Side-chain swaps in a minibinder against a Marinomonas ACP phosphodiesterase

An arginine, the last of three in a row, is the most distinctive residue at this site on ACP phosphodiesterase from an unclassified Marinomonas. It lies where a positively charged patch meets a group of nonpolar side chains. The binder considered here is a helical protein of 77 residues. All structures and outcomes are computed predictions, untested by experiment.

Target sequence: MNYLAHLHLAKLSNTSYSGSLMADFCHANQIQLLPEAVQDGIKLHQFVDKTFDSHPLSIEFRAEQKIGRRRFAGIVQDLLMDYWLVNKWAEYNDAPLHQFYDEFIPDLLVHKDQAKPEFQRLVLSLNENRWLQSLGTLKGIERALMSIIRPWRYGEHLLPFYQALPYLLEQSETLFDGIYPKVISDVKKEVARTNGIKKANQ

Starting binder: MDYLEEIKQYFDEDSFYDLKKEIDNVFDDYIEEGLSDEELYEDFEFLAEMHSNKLSDDEQADIVLELLMDLVDEYIQ

Predicted complex (target, then binder):
């Protein structure tokens, strides 16, 4: 899953917004220095990605993308899920997306310096430009994918997917509709499970 | 040398299991899809990058990367 999906799942599970984004910007030593709530959010982020990536529909979608290498399809697949979440936002959240920033931005700003510098840049970019809505457009997804491709040593492997984005967007609606309700359910069960363990250990 | 056992000591059990599954998948892709040796090394470098957040620091990440490259070297032989 990508940024909006992780933030939304954190909201639905009452889990740290900073933790939901920081997982890919920390080493284990940095994580142990964070508040427990943030550490729990990082664990939830990892659970979300594992449950999404291991879902049969996700596996099938990546395997069907013969225009590029299956190994790299997951990066594009994650962006496509944020596209559909933006376009279906009213189905999954009562408040409009532009109001959701007021919920998560303050938390991200508190923790922006507690991970790799890339996390600080992400947080400042989200705060200054509020660009998540743009992910609901073809142009926005193209820009987001190119921002991954250009600085990355393996970015050339994403170029076939970049060129096919209009097709991939069309193909991924069924994937989103089939998976996202299940991911929401799995996240709520996982948070309930871990809370039960914490009560037992008190 | 058992490079997998050396790599295992840097991860918790669940994190190593996840990495091991992906290592097996990359070798399967190499055989089944006919990846070049260069693509095999690139895929292992990608795995090292994606799993680096499970390691304590950049020094451990560099050690694990080298062990993964040694695993590929051994496999190709």
């Amino acid at each position: 899953m990508n940024y909006l999906a992780h933030l939304h799942l954190a909201k639905l599970s009452n889990t740290s917004y900073s933790g939901s984004l920081m997982a890919d910007f920390c080493h284990a030593n940095q994580i142990q220095l964070l508040p427990e709530a943030v550490q729990d959010g990082i664990k939830l982020h990892q659970f979300v990605d594992k449950t999404f990536d291991s879902h049969p529909l996700s596996i099938e979608f990546r395997a069907e993308q013969k225009i590029g290498r299956r190994r790299f399809a997951g990066i594009v697949q994650d962006l496509l899920m944020d596209y559909w979440l933006v376009n279906k936002w009213a189905e999954y959240n009562d408040a409009p997306l532009h109001q959701f920033y007021d919920e998560f931005i303050p938390d991200l700003l508190v923790h922006k310096d507690q991970a790799k510098p890339e996390f600080q840049r992400l947080v400042l970019s989200l705060n200054e430009n509020r660009w998540l809505q743009s992910l609901g457009t073809l142009k926005g997804i193209e820009r987001a994918l190119m921002s991954i491709i250009r600085p990355w040593r393996y970015g050339e492997h994403l170029l076939p997917f970049y060129q096919a984005l209009p097709y991939l967007l069309e193909q991924s609606e069924t994937l989103f509709d089939g998976i996202y309700p299940k991911v929401i359910s799995d996240v709520k069960k996982e948070v309930a499970r871990t809370n039960g363990i914490k009560k037992a250990n008190q | 040398m058992d490079y997998l056992e050396e790599i295992k000591q840097y991860f918790d059990e669940d994190s190593f299991y996840d990495l091991k599954k992906e290592i097996d998948n990359v070798f399967d892709d190499y055989i089944e899809e006919g990846l070049s040796d260069e693509e095999l090394y690139e895929d292992f470098e990608f795995l090292a990058e994606m799993h680096s957040n499970k390691l304590s620091d950049d020094e451990q990440a560099d050690i694990v990367l080298e062990l993964l490259m040694d695993l590929v070297d051994e496999y190709i032989q």

In the starting model, binder helices 2 and 3 meet the target's Arg69, Arg70 and Arg71. Helix 3 also runs past target Trp152, Arg153 and Tyr154, and the following loop pairs with the backbone of target Ala28 and Asn29. Each round alters the working design, meaning the best so far, and is judged against it.

Round 1 swaps binder Glu45 to Lys, Phe46 to Tyr and Leu55 to Arg. On helix 3, Glu45 forms a salt bridge with target Arg153 and hydrogen-bonds to Tyr154, while Phe46 rests against target Arg71, Phe72, Ile75 and Trp152. Leu55 supplies the backbone bond to target Ala28. Compared with the start, these swaps produce far looser predicted binding and are dropped. The variant cannot be placed reliably. Charge repulsion near Arg153 may contribute, but no swap is isolated.

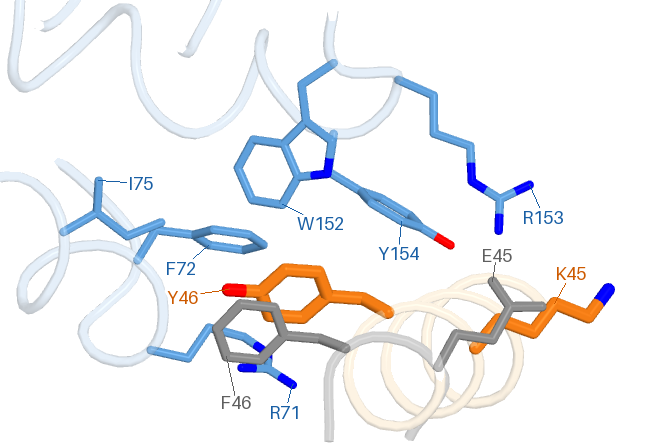
Binder Phe46 to Tyr and Glu45 to Lys, old side chains gray and new ones orange, with target Arg71, Phe72, Ile75, Trp152, Arg153 and Tyr154 in blue. Throughout, dashed lines are the polar contacts of just the one model drawn; a bond that most other predictions lack is treated as absent in the text.

Round 2 changes binder Phe46 to Leu, at the same nonpolar patch, and Glu49 to Met. Glu49, also on helix 3, hydrogen-bonds to target Trp152. In this variant the modelled interaction is weakened, and neither swap is kept. Its contacts are uncertain, but leucine may fill less space and methionine is a poor hydrogen-bond acceptor.

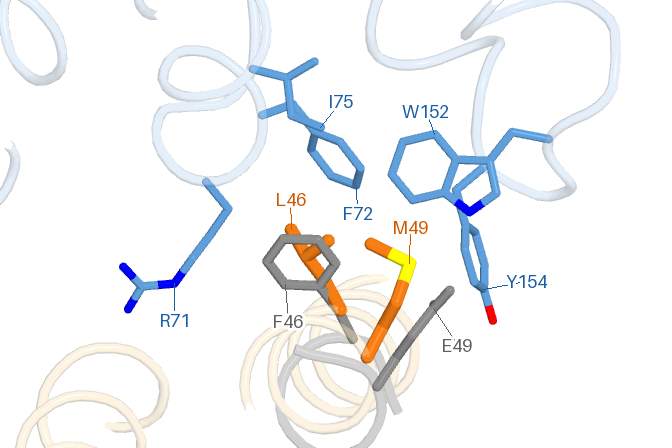
Binder Phe46 to Leu and Glu49 to Met, with target Arg71, Phe72, Ile75, Trp152 and Tyr154.

Round 3 combines binder Asn25 to Thr, Glu49 to Ile and Leu55 to Gln. Asn25, on helix 2, only grazes target Arg71, while the others bond to target Trp152 and Ala28. Grafting these onto the working design greatly loosens its predicted grip, so they are discarded. No dependable pose emerges, though isoleucine's inability to bond with the tryptophan ring is a plausible factor.

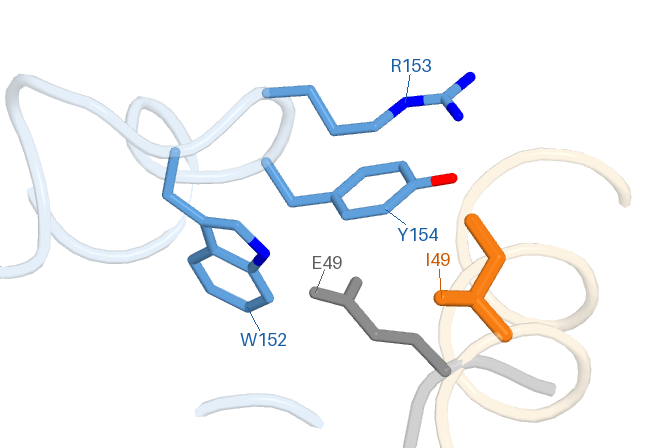
Binder Glu49 to Ile, laid onto the earlier pose, with target Trp152, Arg153 and Tyr154.

Round 4 takes binder Glu42 to Thr and Ser56 to Leu. Glu42, on helix 3, lies against target Tyr154 and hydrogen-bonds to His157; Ser56, in the loop, pairs with the backbone of target Asn29. Predicted affinity after these swaps is reduced, and the start is retained. The geometry is unresolved, but threonine may be too short to reach His157.

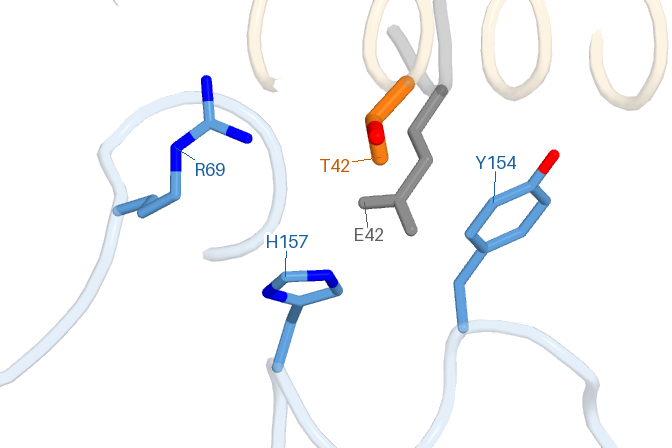
Binder Glu42 to Thr, with target Arg69, Tyr154 and His157.

Round 5 swaps binder Glu22 to Asp, Glu45 to Arg, Phe46 to Arg and Asp57 to Asn. Glu22 on helix 2 brushes target Arg71, and Asp57 in the loop brushes target His27 and Asn29; Glu45 and Phe46 sit as before. The predicted change in binding is a large decrease, and all are dropped. With no trustworthy pose, one can only suspect repulsion between the new arginines and the target's own.

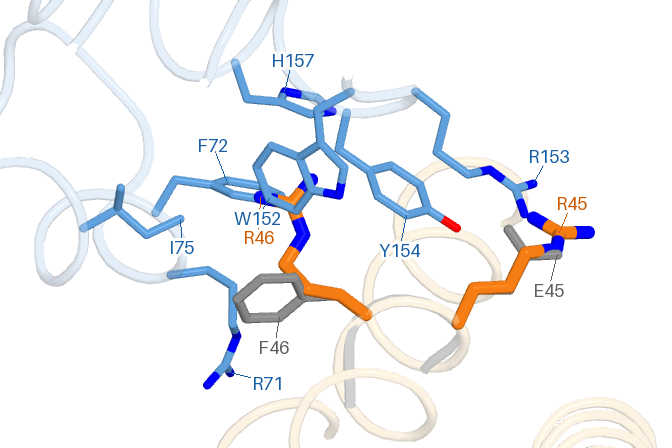
Binder Phe46 to Arg and Glu45 to Arg, laid onto the earlier pose, with target Arg71, Phe72, Ile75, Trp152, Arg153, Tyr154 and His157.

Round 6 alters binder helix 3 with Phe44 to Met, Ala48 to Leu, Met50 to Gln and Lys54 to Tyr. Only Lys54 steadily touches the target, at Gln46. Together the swaps produce tighter predicted binding, and the variant becomes the working design. Tyr54 still leans on Gln46, perhaps with a broader surface, and the others make no lasting contact. Elsewhere, binder Glu32 gains a salt bridge to target Arg70, binder Asn25 and Asp43 add contacts with target Arg71, and Phe46 loses touch with target Ile75. The credit cannot be divided.

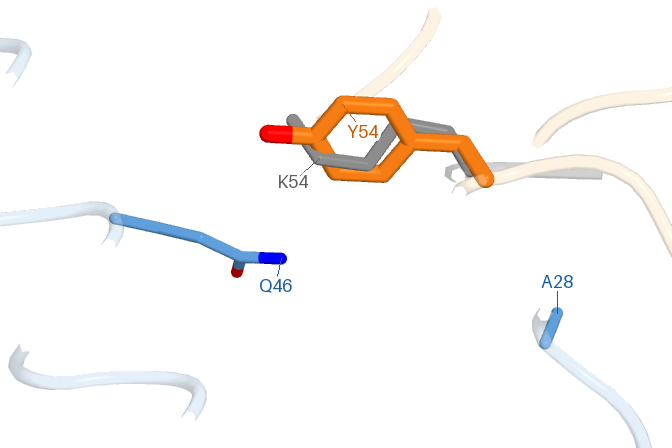
Binder Lys54 to Tyr, with target Ala28 and Gln46.

Round 7 changes binder Asp43 to Asn and Ser56 to Tyr. Asp43, on helix 3, forms salt bridges with target Arg69 and Arg71, and the Ser56 backbone bonds to target Asn29. In this variant the modelled interaction is strengthened, and both swaps are carried forward. Asn43 gives up the salt bridges but hydrogen-bonds to Arg69 and stays against Arg71, while Tyr56 adds packing and backbone pairing with Asn29. Binder Glu33 and Glu39 newly reach target Arg70 and Arg69, respectively. The added contacts may outweigh the lost charge.

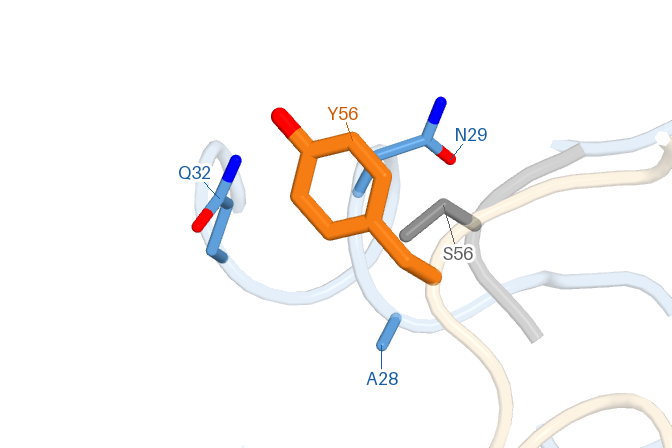
Binder Ser56 to Tyr, with target Ala28, Asn29 and Gln32.

Round 8 makes a single swap, binder Phe46 to Met, where the ring once more touches target Arg71, Phe72, Ile75 and Trp152. Introducing it greatly loosens the working design's predicted grip, so phenylalanine stays. The variant has no reliable placement. A flexible chain probably cannot reproduce the fit of a flat, nonpolar ring among aromatic neighbours and an arginine, which would also help explain the earlier losses involving this position.

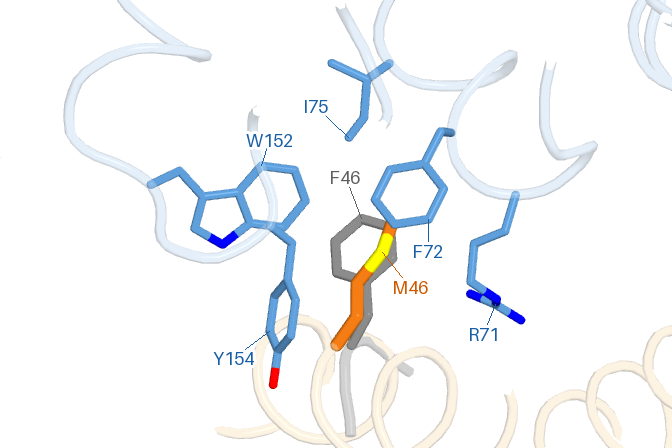
Binder Phe46 to Met, with target Arg71, Phe72, Ile75, Trp152 and Tyr154.

Round 9 swaps binder Asn53 to Met, late in helix 3. Asn53 touches target Ala23, hydrogen-bonds to its backbone and pairs main chains with target Ala28. Predicted affinity afterwards is essentially unchanged, and the swap is not adopted. Methionine loses the Ala23 bond, keeps the Ala28 pairing and nestles against target Ala23, Ile42 and Gln46, apparently an even trade of polar bonding for packing.

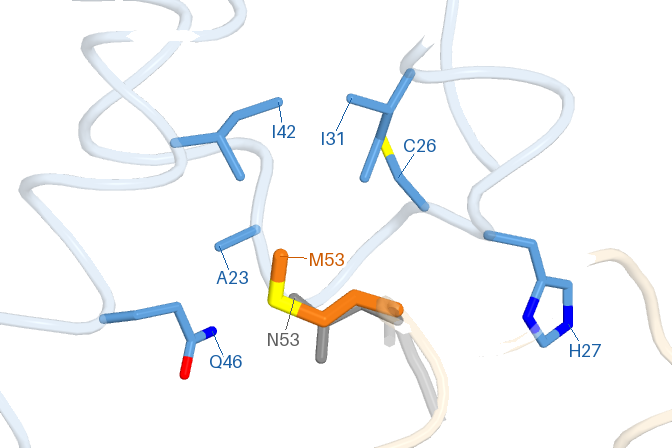
Binder Asn53 to Met, with target Ala23, Cys26, His27, Ile31, Ile42 and Gln46.

Round 10 combines binder Glu33 to Ser, Leu35 to Ala and Glu42 to Trp. Glu33, on helix 2, holds target Arg70; Leu35, in the next loop, lies against target Arg69; and Glu42 now bridges to Arg69 besides contacting target Tyr154 and His157. The computed change in binding is a large decrease, and the set is rejected. Its contacts cannot be read, but removing two acids beside the arginines is probably costly.

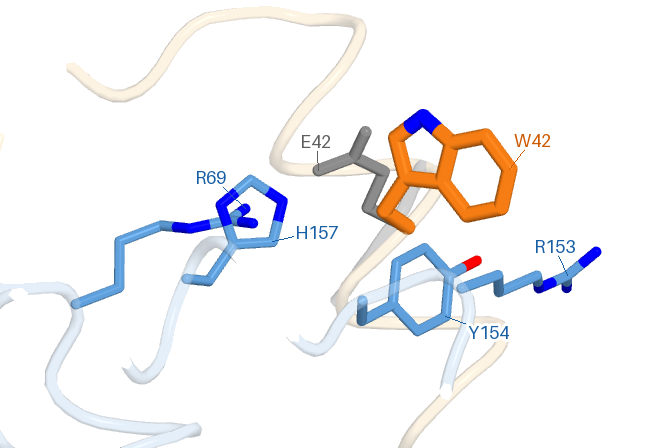
Binder Glu42 to Trp, laid onto the earlier pose, with target Arg69, Arg153, Tyr154 and His157.

Round 11 changes binder Ala61 to Val, at a helix 4 position without persistent target contact. Relative to the working design, this produces tighter predicted binding and is kept. Valine just reaches target His27. Around target Arg69, binder Glu33 gains contacts, and binder Glu39 exchanges its earlier ones for a salt bridge as Glu42 loses its own. So light a touch hardly explains the gain, which may be indirect.

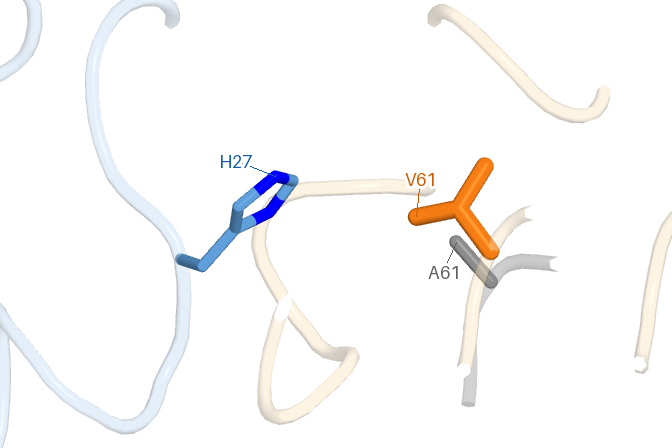
Binder Ala61 to Val, with target His27.

Round 12 swaps binder Phe46 to Leu and Gln50 to Tyr. Phe46 occupies its usual patch, and Gln50 by now hydrogen-bonds to target Arg71. In this variant the modelled interaction is greatly weakened, and both are dropped. No pose is credible. Loss of the phenyl ring is again a likely cause, although tyrosine could also crowd Arg71.

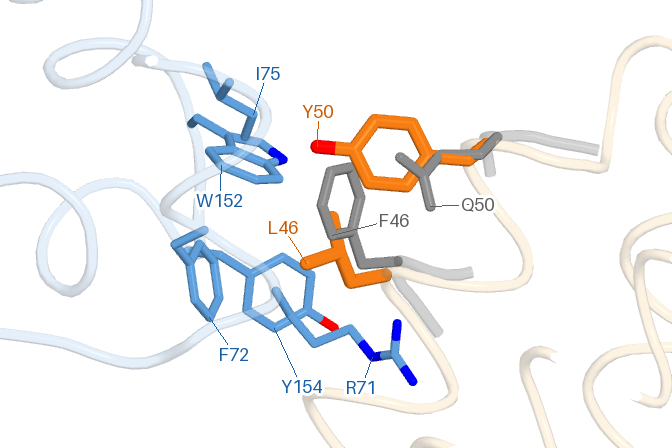
Binder Phe46 to Leu and Gln50 to Tyr, with target Arg71, Phe72, Ile75, Trp152 and Tyr154.

Round 13 takes binder Glu66 to Lys, on helix 4 and away from the target. Adding it to the working design improves the predicted grip, and it is carried forward. Lysine finds no steady target partner either, so the contacts do not explain the result.

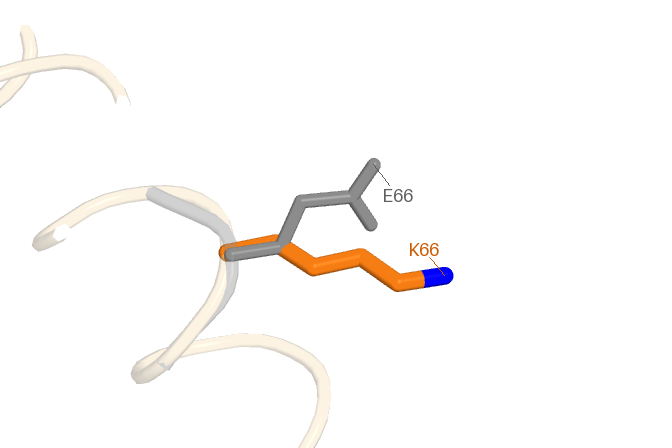
Binder Glu66 to Lys, with no target residue near enough to draw.

Round 14 changes binder Leu47 to Tyr and Asp58 to Ser. Leu47, on helix 3, skims target Arg71, and Asp58, on helix 4, hydrogen-bonds to target His27. Expected affinity after these swaps is sharply reduced, and neither is kept. The binder's position becomes uncertain; added bulk near Arg71 or a lost bond to His27 could be responsible.

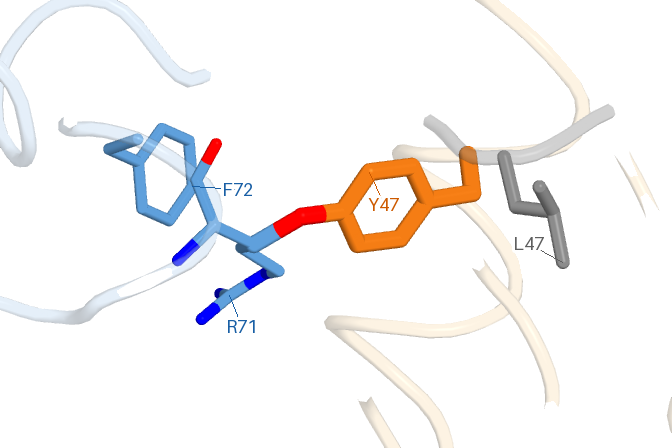
Binder Leu47 to Tyr, with target Arg71 and Phe72.

Round 15 combines binder Met1 to Ser, Glu32 to Asp and His51 to Phe. Glu32, on helix 2, bridges to target Arg70, whereas the terminal Met1 and His51 on helix 3 have no regular target partner. The predicted change in binding is an increase, and all three join the working design. Asp32 scarcely reaches Arg70 and the others still lack steady contact, so the interface offers no explanation, though that salt bridge seems dispensable.

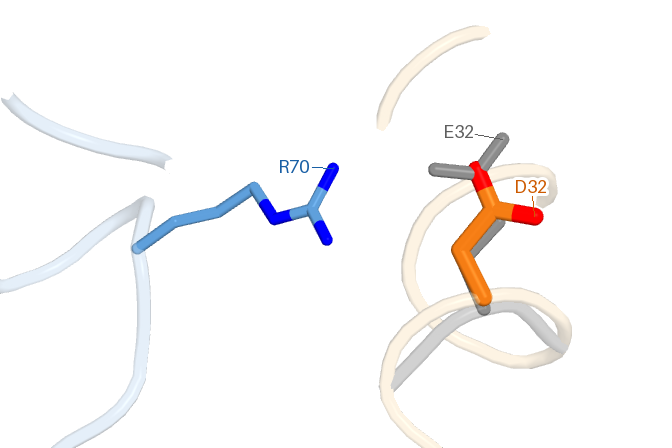
Binder Glu32 to Asp, with target Arg70.

Round 16 swaps binder Tyr56 to Lys, where the tyrosine lies against target Asn29 and bonds to it through the backbone. Compared with the working design, this produces roughly equivalent predicted binding, and tyrosine stays. Lysine makes the same contacts, suggesting that the backbone and some side-chain packing matter here more than an aromatic ring.

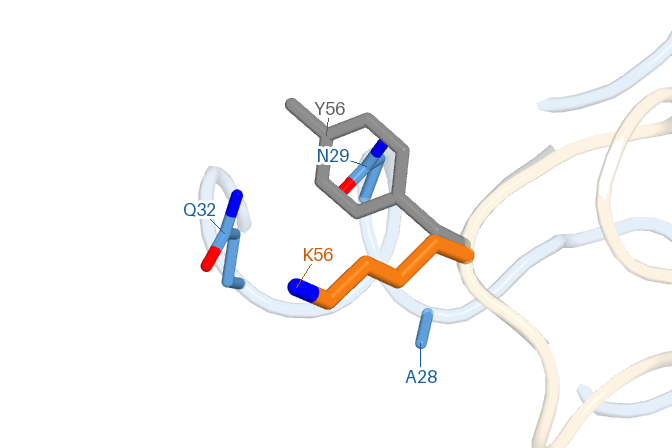
Binder Tyr56 to Lys, with target Ala28, Asn29 and Gln32.

Round 17 changes binder Glu33 to Arg. The glutamate packs against and hydrogen-bonds with target Arg69 and Arg70, and forms a salt bridge with the latter. Grafting in arginine greatly loosens the predicted grip, and the swap is rejected. No reliable pose results, but this lone charge reversal most likely turns attraction to the arginine cluster into repulsion.

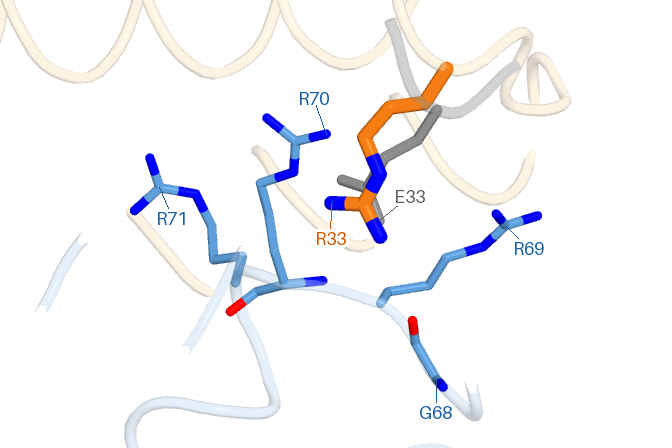
Binder Glu33 to Arg, laid onto the earlier pose, with target Gly68, Arg69, Arg70 and Arg71.

The best design overall is that of round 15, which accumulates the swaps of rounds 6, 7, 11, 13 and 15. It is predicted to bind far better than the start, with a confidently modelled interface.

Final binder: SDYLEEIKQYFDEDSFYDLKKEIDNVFDDYIDEGLSDEELYENMEFLLEQFSNYLYDDEQVDIVLKLLMDLVDEYIQ

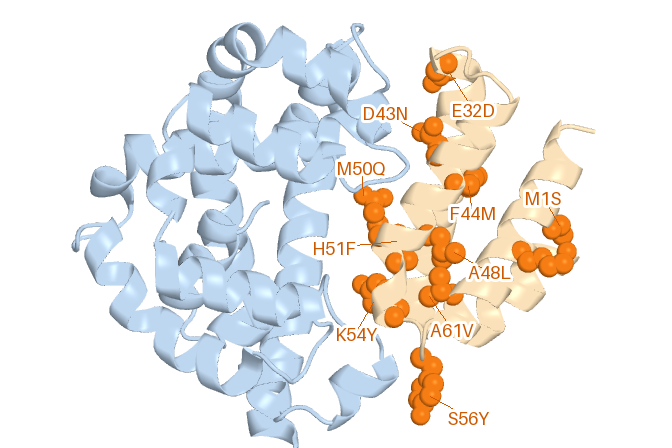
The whole final complex, target pale blue and binder pale orange, with side chains that differ from the start as orange spheres.

The predictions favor a binder with phenylalanine at position 46, set against target Arg71, Phe72, Ile75 and Trp152, and glutamate at 33, facing target Arg69 and Arg70. Single swaps support both choices. Further binder acids at 22, 29 and 39 surround the arginines, and Asp18 pairs with target Lys50, although neutral asparagine serves at 43. On weaker evidence from combined swaps, the models also favor keeping binder Glu42, Glu45, Glu49 and Asp58 as polar partners for target His157, Arg153, Trp152 and His27, respectively.

Binder positions 53 to 56 hold target Ala28 and Asn29 largely through the backbone and allow more freedom, accepting asparagine or methionine at 53 and tyrosine or lysine at 56. Val61 and Lys66 are each favored for reasons the contacts leave open. The predictions argue against replacing the ring at 46, stripping several acidic or packing side chains from the interface at once, and pointing positive charge at the target's arginines.